How does a binder grip a surface where oily side chains lie among charged ones, and where part of the site is exposed backbone? It has to cover the oily patches while replacing the hydrogen bonds that water supplies to the polar groups. Our target, a predicted PIN-domain nuclease from Actinomycetes and a potential toxin-antitoxin component, poses this problem across its helices, strands and loops.

Target sequence: MRFLADKNISVRLCDHLRAAGHDAVHVDHVGLYDAGDADLLEHARFDQRVVVSAFTDFGLLLAAQRSYGPSVLLTREISVAPAAVLADYFLAHLDLVAHDLRQGAIVAFGAHGIRVRRLPLG

Starting nanobody: QVQLVESGGGLVQAGDSLRLSCAASGRTSSIYFMAWFRQAPGKEREFVAAIRWSTGKTYYADSVRGRFTISKDNAKNTVNLRMNSLKSEDTAIYYCAALLPLEIVDDDDNFKSFYWGQGTQVTVSS

Here is the predicted structure of the unmutated complex.
Amino acid sequence: MRFLADKNISVRLCDHLRAAGHDAVHVDHVGLYDAGDADLLEHARFDQRVVVSAFTDFGLLLAAQRSYGPSVLLTREISVAPAAVLADYFLAHLDLVAHDLRQGAIVAFGAHGIRVRRLPLG
Amino acid sequence: QVQLVESGGGLVQAGDSLRLSCAASGRTSSIYFMAWFRQAPGKEREFVAAIRWSTGKTYYADSVRGRFTISKDNAKNTVNLRMNSLKSEDTAIYYCAALLPLEIVDDDDNFKSFYWGQGTQVTVSS
């Protein structure tokens, strides 16, 4: 799967995702570190990448745009774990939501389970 | 659904060793990770060590690598943390955590994938 990690995601997490066979890039490595949220979403949509973020769910922007993409994967409350643990846990559950992420969704991995919001919002 | 009880904390001198234990009860057959976190006064809770329950694969924070060892006892549903060469900066409340496999939920579900113990105090004096 193709990912774009926001600046609040460890570069090491991208390394683990790539080691597992995914096409993961970090905003630091593609010149988007200082990009605003709307520009980040547009780049991810154009490049067909799922945005990975710890905090920003992009929901207000995606709702305002009535957008079908990009999909967003949120690592919320579990993001306190180091990158290797987070990657192990994340990759173990990615298949549960892979279809939703390909079709357009905001998916949150949290202490209370996986929540899926299909795009467009509203 | 899962209860965690830590034990083994106490007051020790720098350079000493200490062993913490965490007993899990309830729906323990589905545990994915067992882990230790710690929180020093005035600081955020930080990761210490984790063990993948099914495989025994271990993970450590850089600050404890080579000094701390996480292990499991499947028969007792217990995770242990052996802490060697303790330093004053290891002083903290140590929390056991259990991470269950995630499930897709809606707003009405009472599902919980992350459980915490009450913590055990470790104090390392110079």

All structures and outcomes here come from computation, and none has been measured. Residues are numbered sequentially along each chain, without an antibody numbering scheme.

At the start, the binder's CDR1 and CDR2 meet the helical stretch around target V85, D88 and Y89, while CDR3 runs from Y89 to the strand carrying I114 and R115. Each mutant is built on and compared with the working design, the best so far.

## Mutant 1: V105W

Q: V105W would impair predicted recognition of the target. True?

A: True, predicted recognition suffers. Binder V105 in CDR3 rests against target G113 and R115 and pairs its backbone with I114. With tryptophan the complex cannot be placed reliably, perhaps because the large ring crowds that pairing.

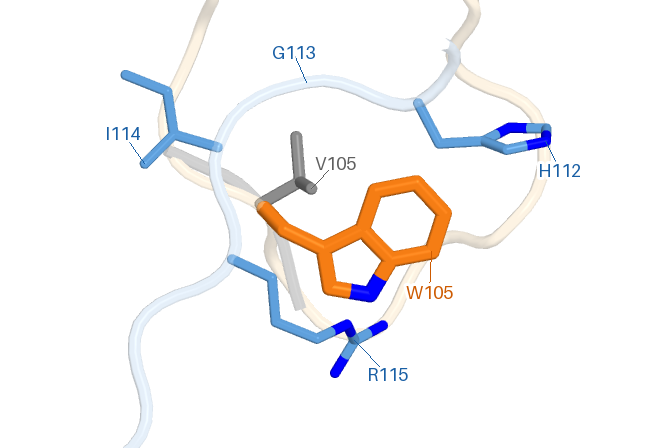
V105W beside target H112, G113, I114 and R115, with the old side chain gray, the new one orange and the target blue. In every panel, a dashed line is a polar contact in that particular model; the text goes by what most predictions agree on, which may be fewer bonds.

## Mutant 2: A50D and I104L

Q: What is your verdict on A50D with I104L: a help, a hindrance, or neither?

A: A large predicted hindrance. Binder A50 in CDR2 grazes target V85, and I104 in CDR3 nestles against V97 and I114. The mutant has no dependable docking. A charge beside valine could be costly, as could reshaping a hydrophobic contact, but we cannot separate the two.

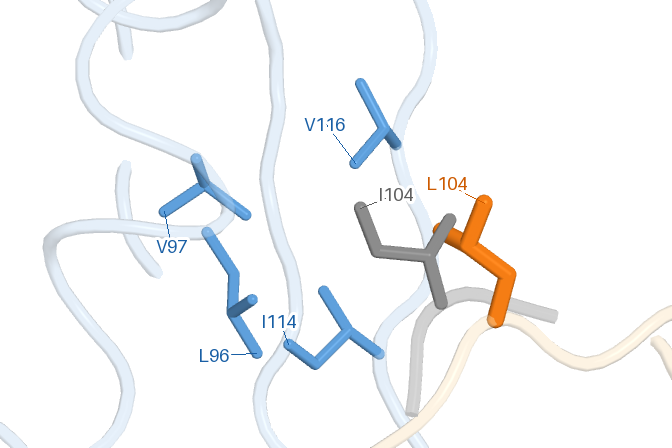
I104L with target L96, V97, I114 and V116.

## Mutant 3: L100V

Q: Does L100V confer improved recognition of the target?

A: No, predicted recognition worsens sharply. Binder L100 in CDR3 hydrogen-bonds to target Y89 through its backbone. Valine offers the same backbone atoms, yet the binding mode becomes uncertain. Branching next to the main chain may disturb the loop's shape.

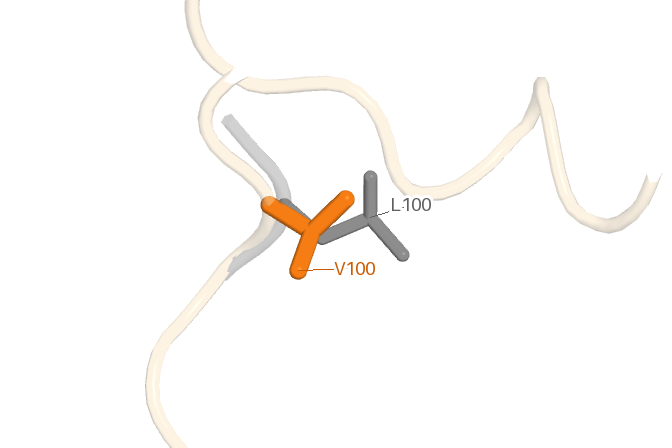
L100V, with no target residue near enough to draw.

## Mutant 4: Y32K

Q: Is Y32K expected to increase affinity?

A: No, a large decrease is expected. Binder Y32 in CDR1 hydrogen-bonds to target D88 and lies against Y89 and A92. Lysine could in principle pair with D88, but no convincing complex emerges. It probably cannot replace a ring that serves both polar and nonpolar neighbours.

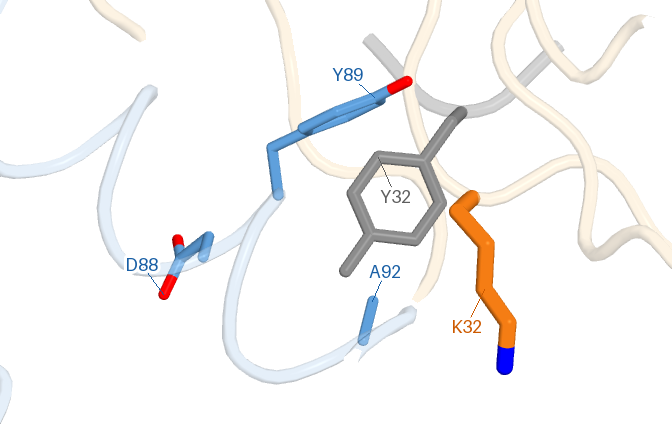
Y32K with target D88, Y89 and A92.

## Mutant 5: L102V and F114R

Q: Does L102V with F114R improve, impair, or maintain binding?

A: It likely impairs binding severely. In CDR3, binder L102 sits among target Y89, H93, F109, G113 and I114, and binder F114 covers target A111. The mutant's placement is unresolved. Both edits remove hydrophobic surface, and either might be responsible.

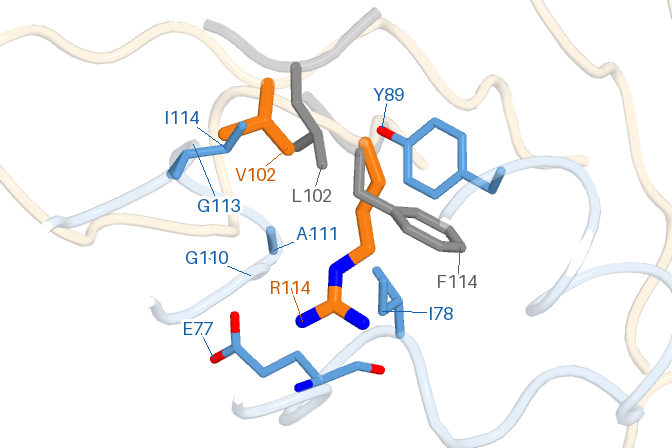
L102V and F114R laid onto the earlier design's pose, with target E77, I78, Y89, G110, A111, G113 and I114.

## Mutant 6: V105G

Q: Does V105G cost us anything in binding?

A: Yes, much predicted binding is lost. Glycine removes the side chain that meets target G113 and R115, and the model finds no trustworthy arrangement. Added flexibility may also loosen the backbone pairing with target I114.

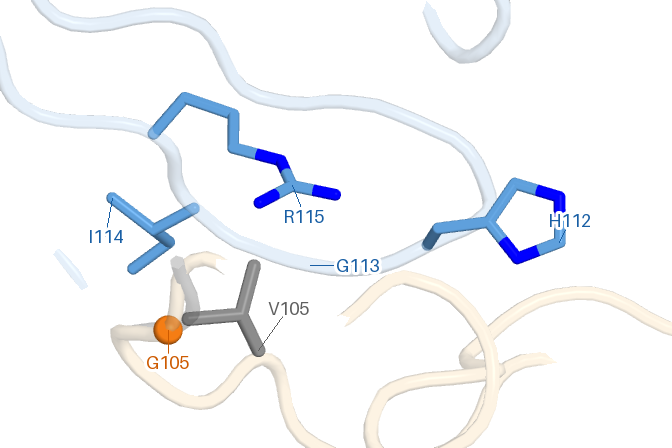
V105G with target H112, G113, I114 and R115.

## Mutant 7: E103G

Q: E103G would impair predicted recognition. True?

A: True, and badly. Binder E103 in CDR3 contacts the target only through a backbone hydrogen bond with I114. Glycine could still make that bond, but the docking becomes unreliable. A side chain here may help keep the main chain extended.

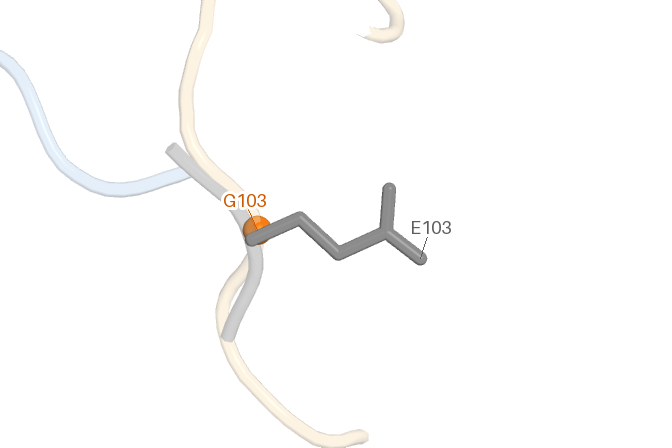
E103G, with no target residue within drawing range.

## Mutant 8: S113Q

Q: Is S113Q a help, a hindrance, or neither?

A: A hindrance, by prediction. Binder S113 in CDR3 hydrogen-bonds to the backbone of target G110 and A111. With glutamine the complex is poorly defined. Its polar group presumably reaches too far for a loop that serine meets at close range.

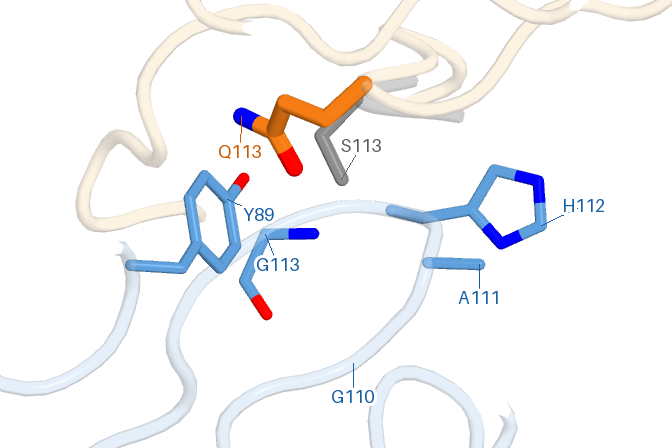
S113Q with target Y89, G110, A111, H112 and G113.

## Mutant 9: F33R

Q: Does F33R improve recognition of the target?

A: No, modelled recognition is far worse. Binder F33 in CDR1 lies across target V85, D88 and Y89, and arginine leaves no credible binding mode. Despite the nearby acid, this spot seems to suit a flat, nonpolar ring more than a positive charge.

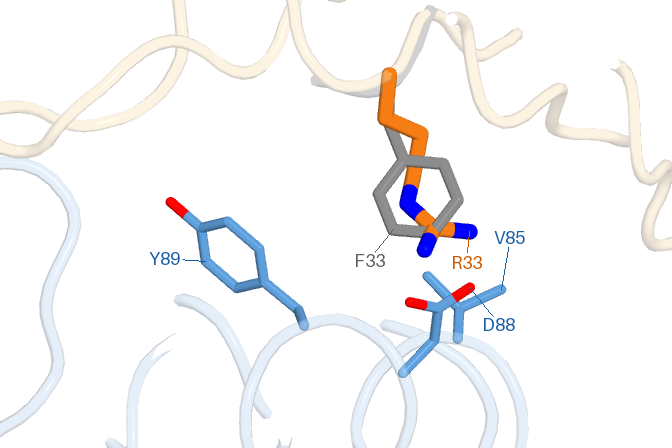
F33R overlaid on the earlier design's pose, with target V85, D88 and Y89.

## Mutant 10: E103R

Q: Is E103R expected to increase affinity?

A: Yes, an increase is expected. Arginine keeps the backbone bond with target I114, and neighbouring binder I104 gains contact with target V116. No salt bridge appears, so the benefit may be indirect, through how the loop sits. Unlike glycine, arginine also retains a side chain's restraint on the backbone. E103R enters the working design.

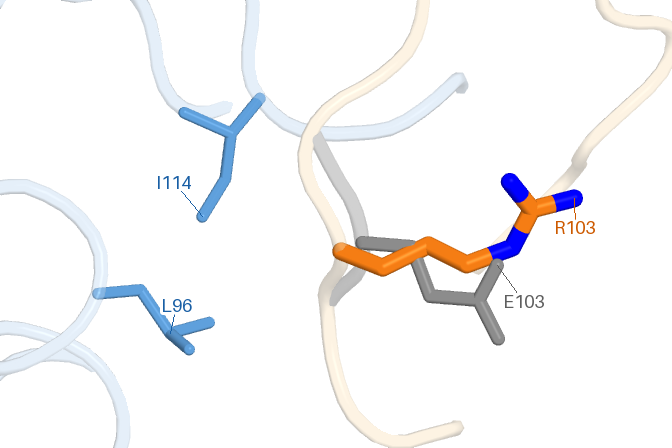
E103R with target L96 and I114.

## Mutant 11: L100M

Q: Does L100M improve, impair, or maintain binding?

A: It likely maintains binding. The backbone hydrogen bond to target Y89 persists. Methionine, like leucine and unlike valine, has no branch at its first side-chain carbon, which may be what the loop needs. With no clear gain, the working design keeps leucine.

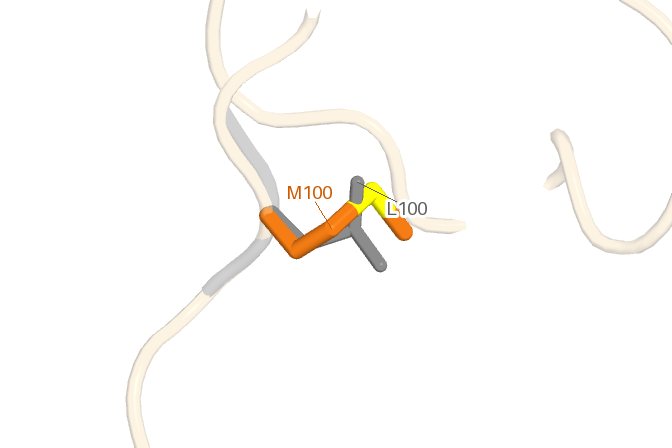
L100M, with no target residue close enough to show.

## Mutant 12: V105I

Q: Does V105I cost us anything?

A: Yes, the predicted loss is large. Isoleucine keeps valine's contacts with target G113, I114 and R115 and adds H112, so the contacts do not explain the drop. Since tryptophan and glycine also fare worse, the position seems to need valine's particular size.

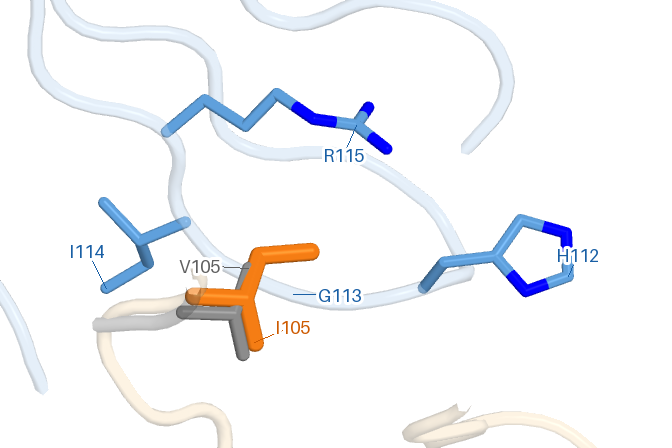
V105I with target H112, G113, I114 and R115.

## Mutant 13: L102V

Q: L102V on its own would impair predicted recognition. True?

A: True, and greatly. Valine keeps leucine's target neighbours and the backbone bond to H93, while binder Y59 loses its nonpolar contact with target D88. The shorter side chain may fill the pocket less well. This edit could account for mutant 5, leaving the effect of F114R unknown.

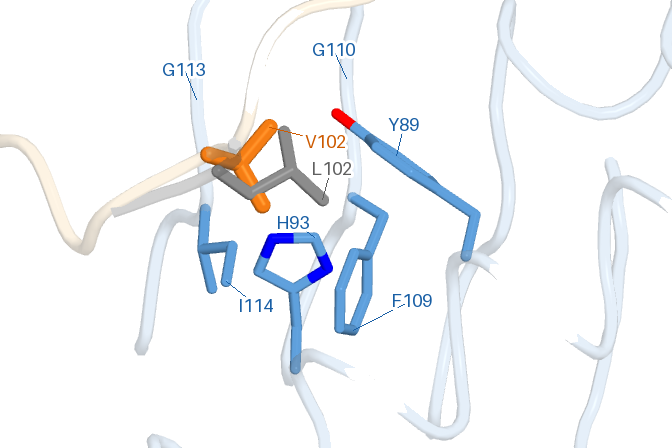
L102V with target Y89, H93, F109, G110, G113 and I114.

## Mutant 14: L99F and D106S

Q: What is your verdict on L99F with D106S?

A: A predicted help. In CDR3, F99 meets target Y89 as leucine does, now with an aromatic ring. S106 gives up aspartate's backbone hydrogen bond to target R115 and only brushes it. Elsewhere, binder S113 gains contact with target A111 and a hydrogen bond to the G113 backbone, and binder F114 reaches E77. The loop may be settling more snugly, though neither edit can be credited alone. Both are carried forward.

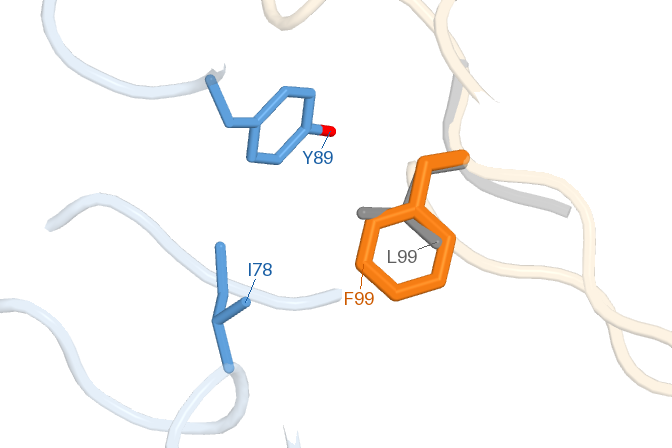
L99F with target I78 and Y89.

## Mutant 15: P101R

Q: Does P101R confer improved recognition?

A: Yes, predicted recognition improves. Proline and arginine at this CDR3 position both only skim target H93, so the contacts offer no explanation. Releasing proline's backbone constraint is one possibility. P101R joins the working design.

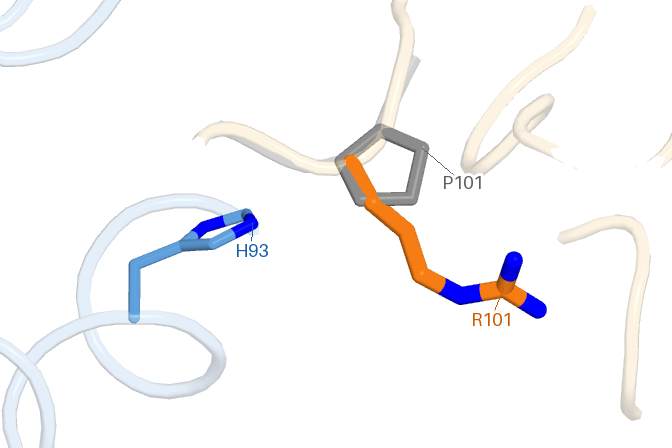
P101R with target H93.

## Mutant 16: R52Y and L102M

Q: Is R52Y with L102M expected to increase affinity?

A: No, a decrease is expected. M102 keeps leucine's contacts. In CDR2, Y52 trades arginine's salt bridge to target D88 for contact with that residue and hydrogen bonds to the V85 and Y89 backbone. Binder K57 forms a replacement bridge, but Y32 loses its hydrogen bond to D88, and F33 and Y59 no longer press against it. This rearrangement is a plausible cause, although L102M may contribute.

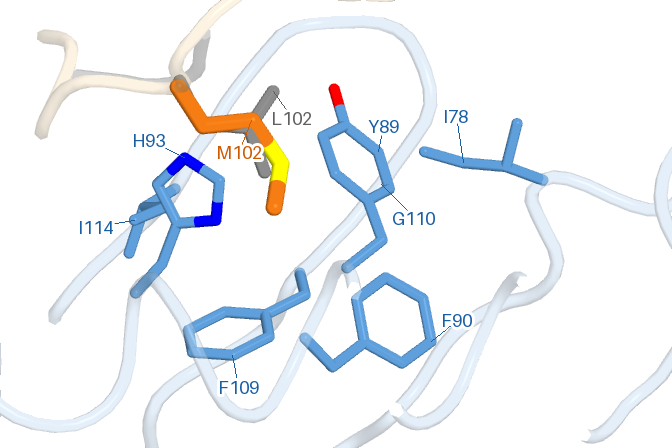
L102M with target I78, Y89, F90, H93, F109, G110 and I114.

## What the target wants

The best design is mutant 15, which carries L99F, P101R, E103R and D106S and is predicted to bind far better than the start, with a confidently modelled interface.

Final sequence: QVQLVESGGGLVQAGDSLRLSCAASGRTSSIYFMAWFRQAPGKEREFVAAIRWSTGKTYYADSVRGRFTISKDNAKNTVNLRMNSLKSEDTAIYYCAAFLRLRIVSDDDNFKSFYWGQGTQVTVSS

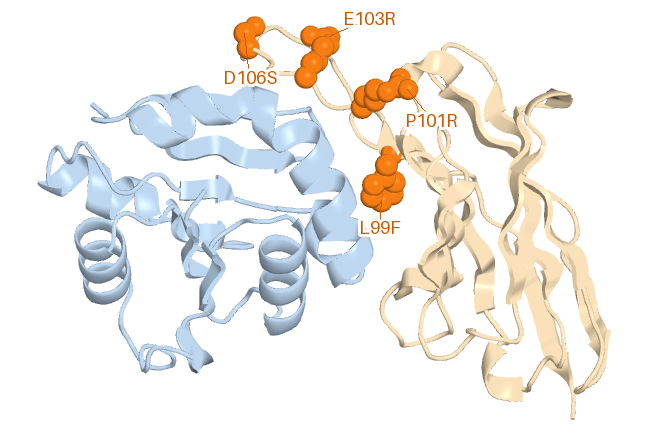
The whole final complex, with the target pale blue, the binder pale orange and side chains that differ from the start as orange spheres.

On the helical side, the predictions favor aromatic rings at binder 32 and 33, with Y32, R52 and Y59 supplying polar partners for target D88. Framework F37 and F47 cover target V80, P82 and V85.

In CDR3, they favor closely fitted hydrophobic side chains: L102 among target Y89, H93, F109 and I114, I104 against V97, I114 and V116, and V105 beside G113 and R115. The backbone at binder 103 and 105 pairs with target I114, and D107 forms a salt bridge with R115. Small, polar binder S113 meets the target's loop backbone, with binder F114 covering nearby surface. Arginine is favored at 101 and 103, leucine or methionine at 100, and F99 and S106 as a pair.

The predictions argue against replacing the CDR1 rings with positive charges, putting valine at 100 or 102 or glycine at 103, resizing V105, and lengthening binder S113 to glutamine.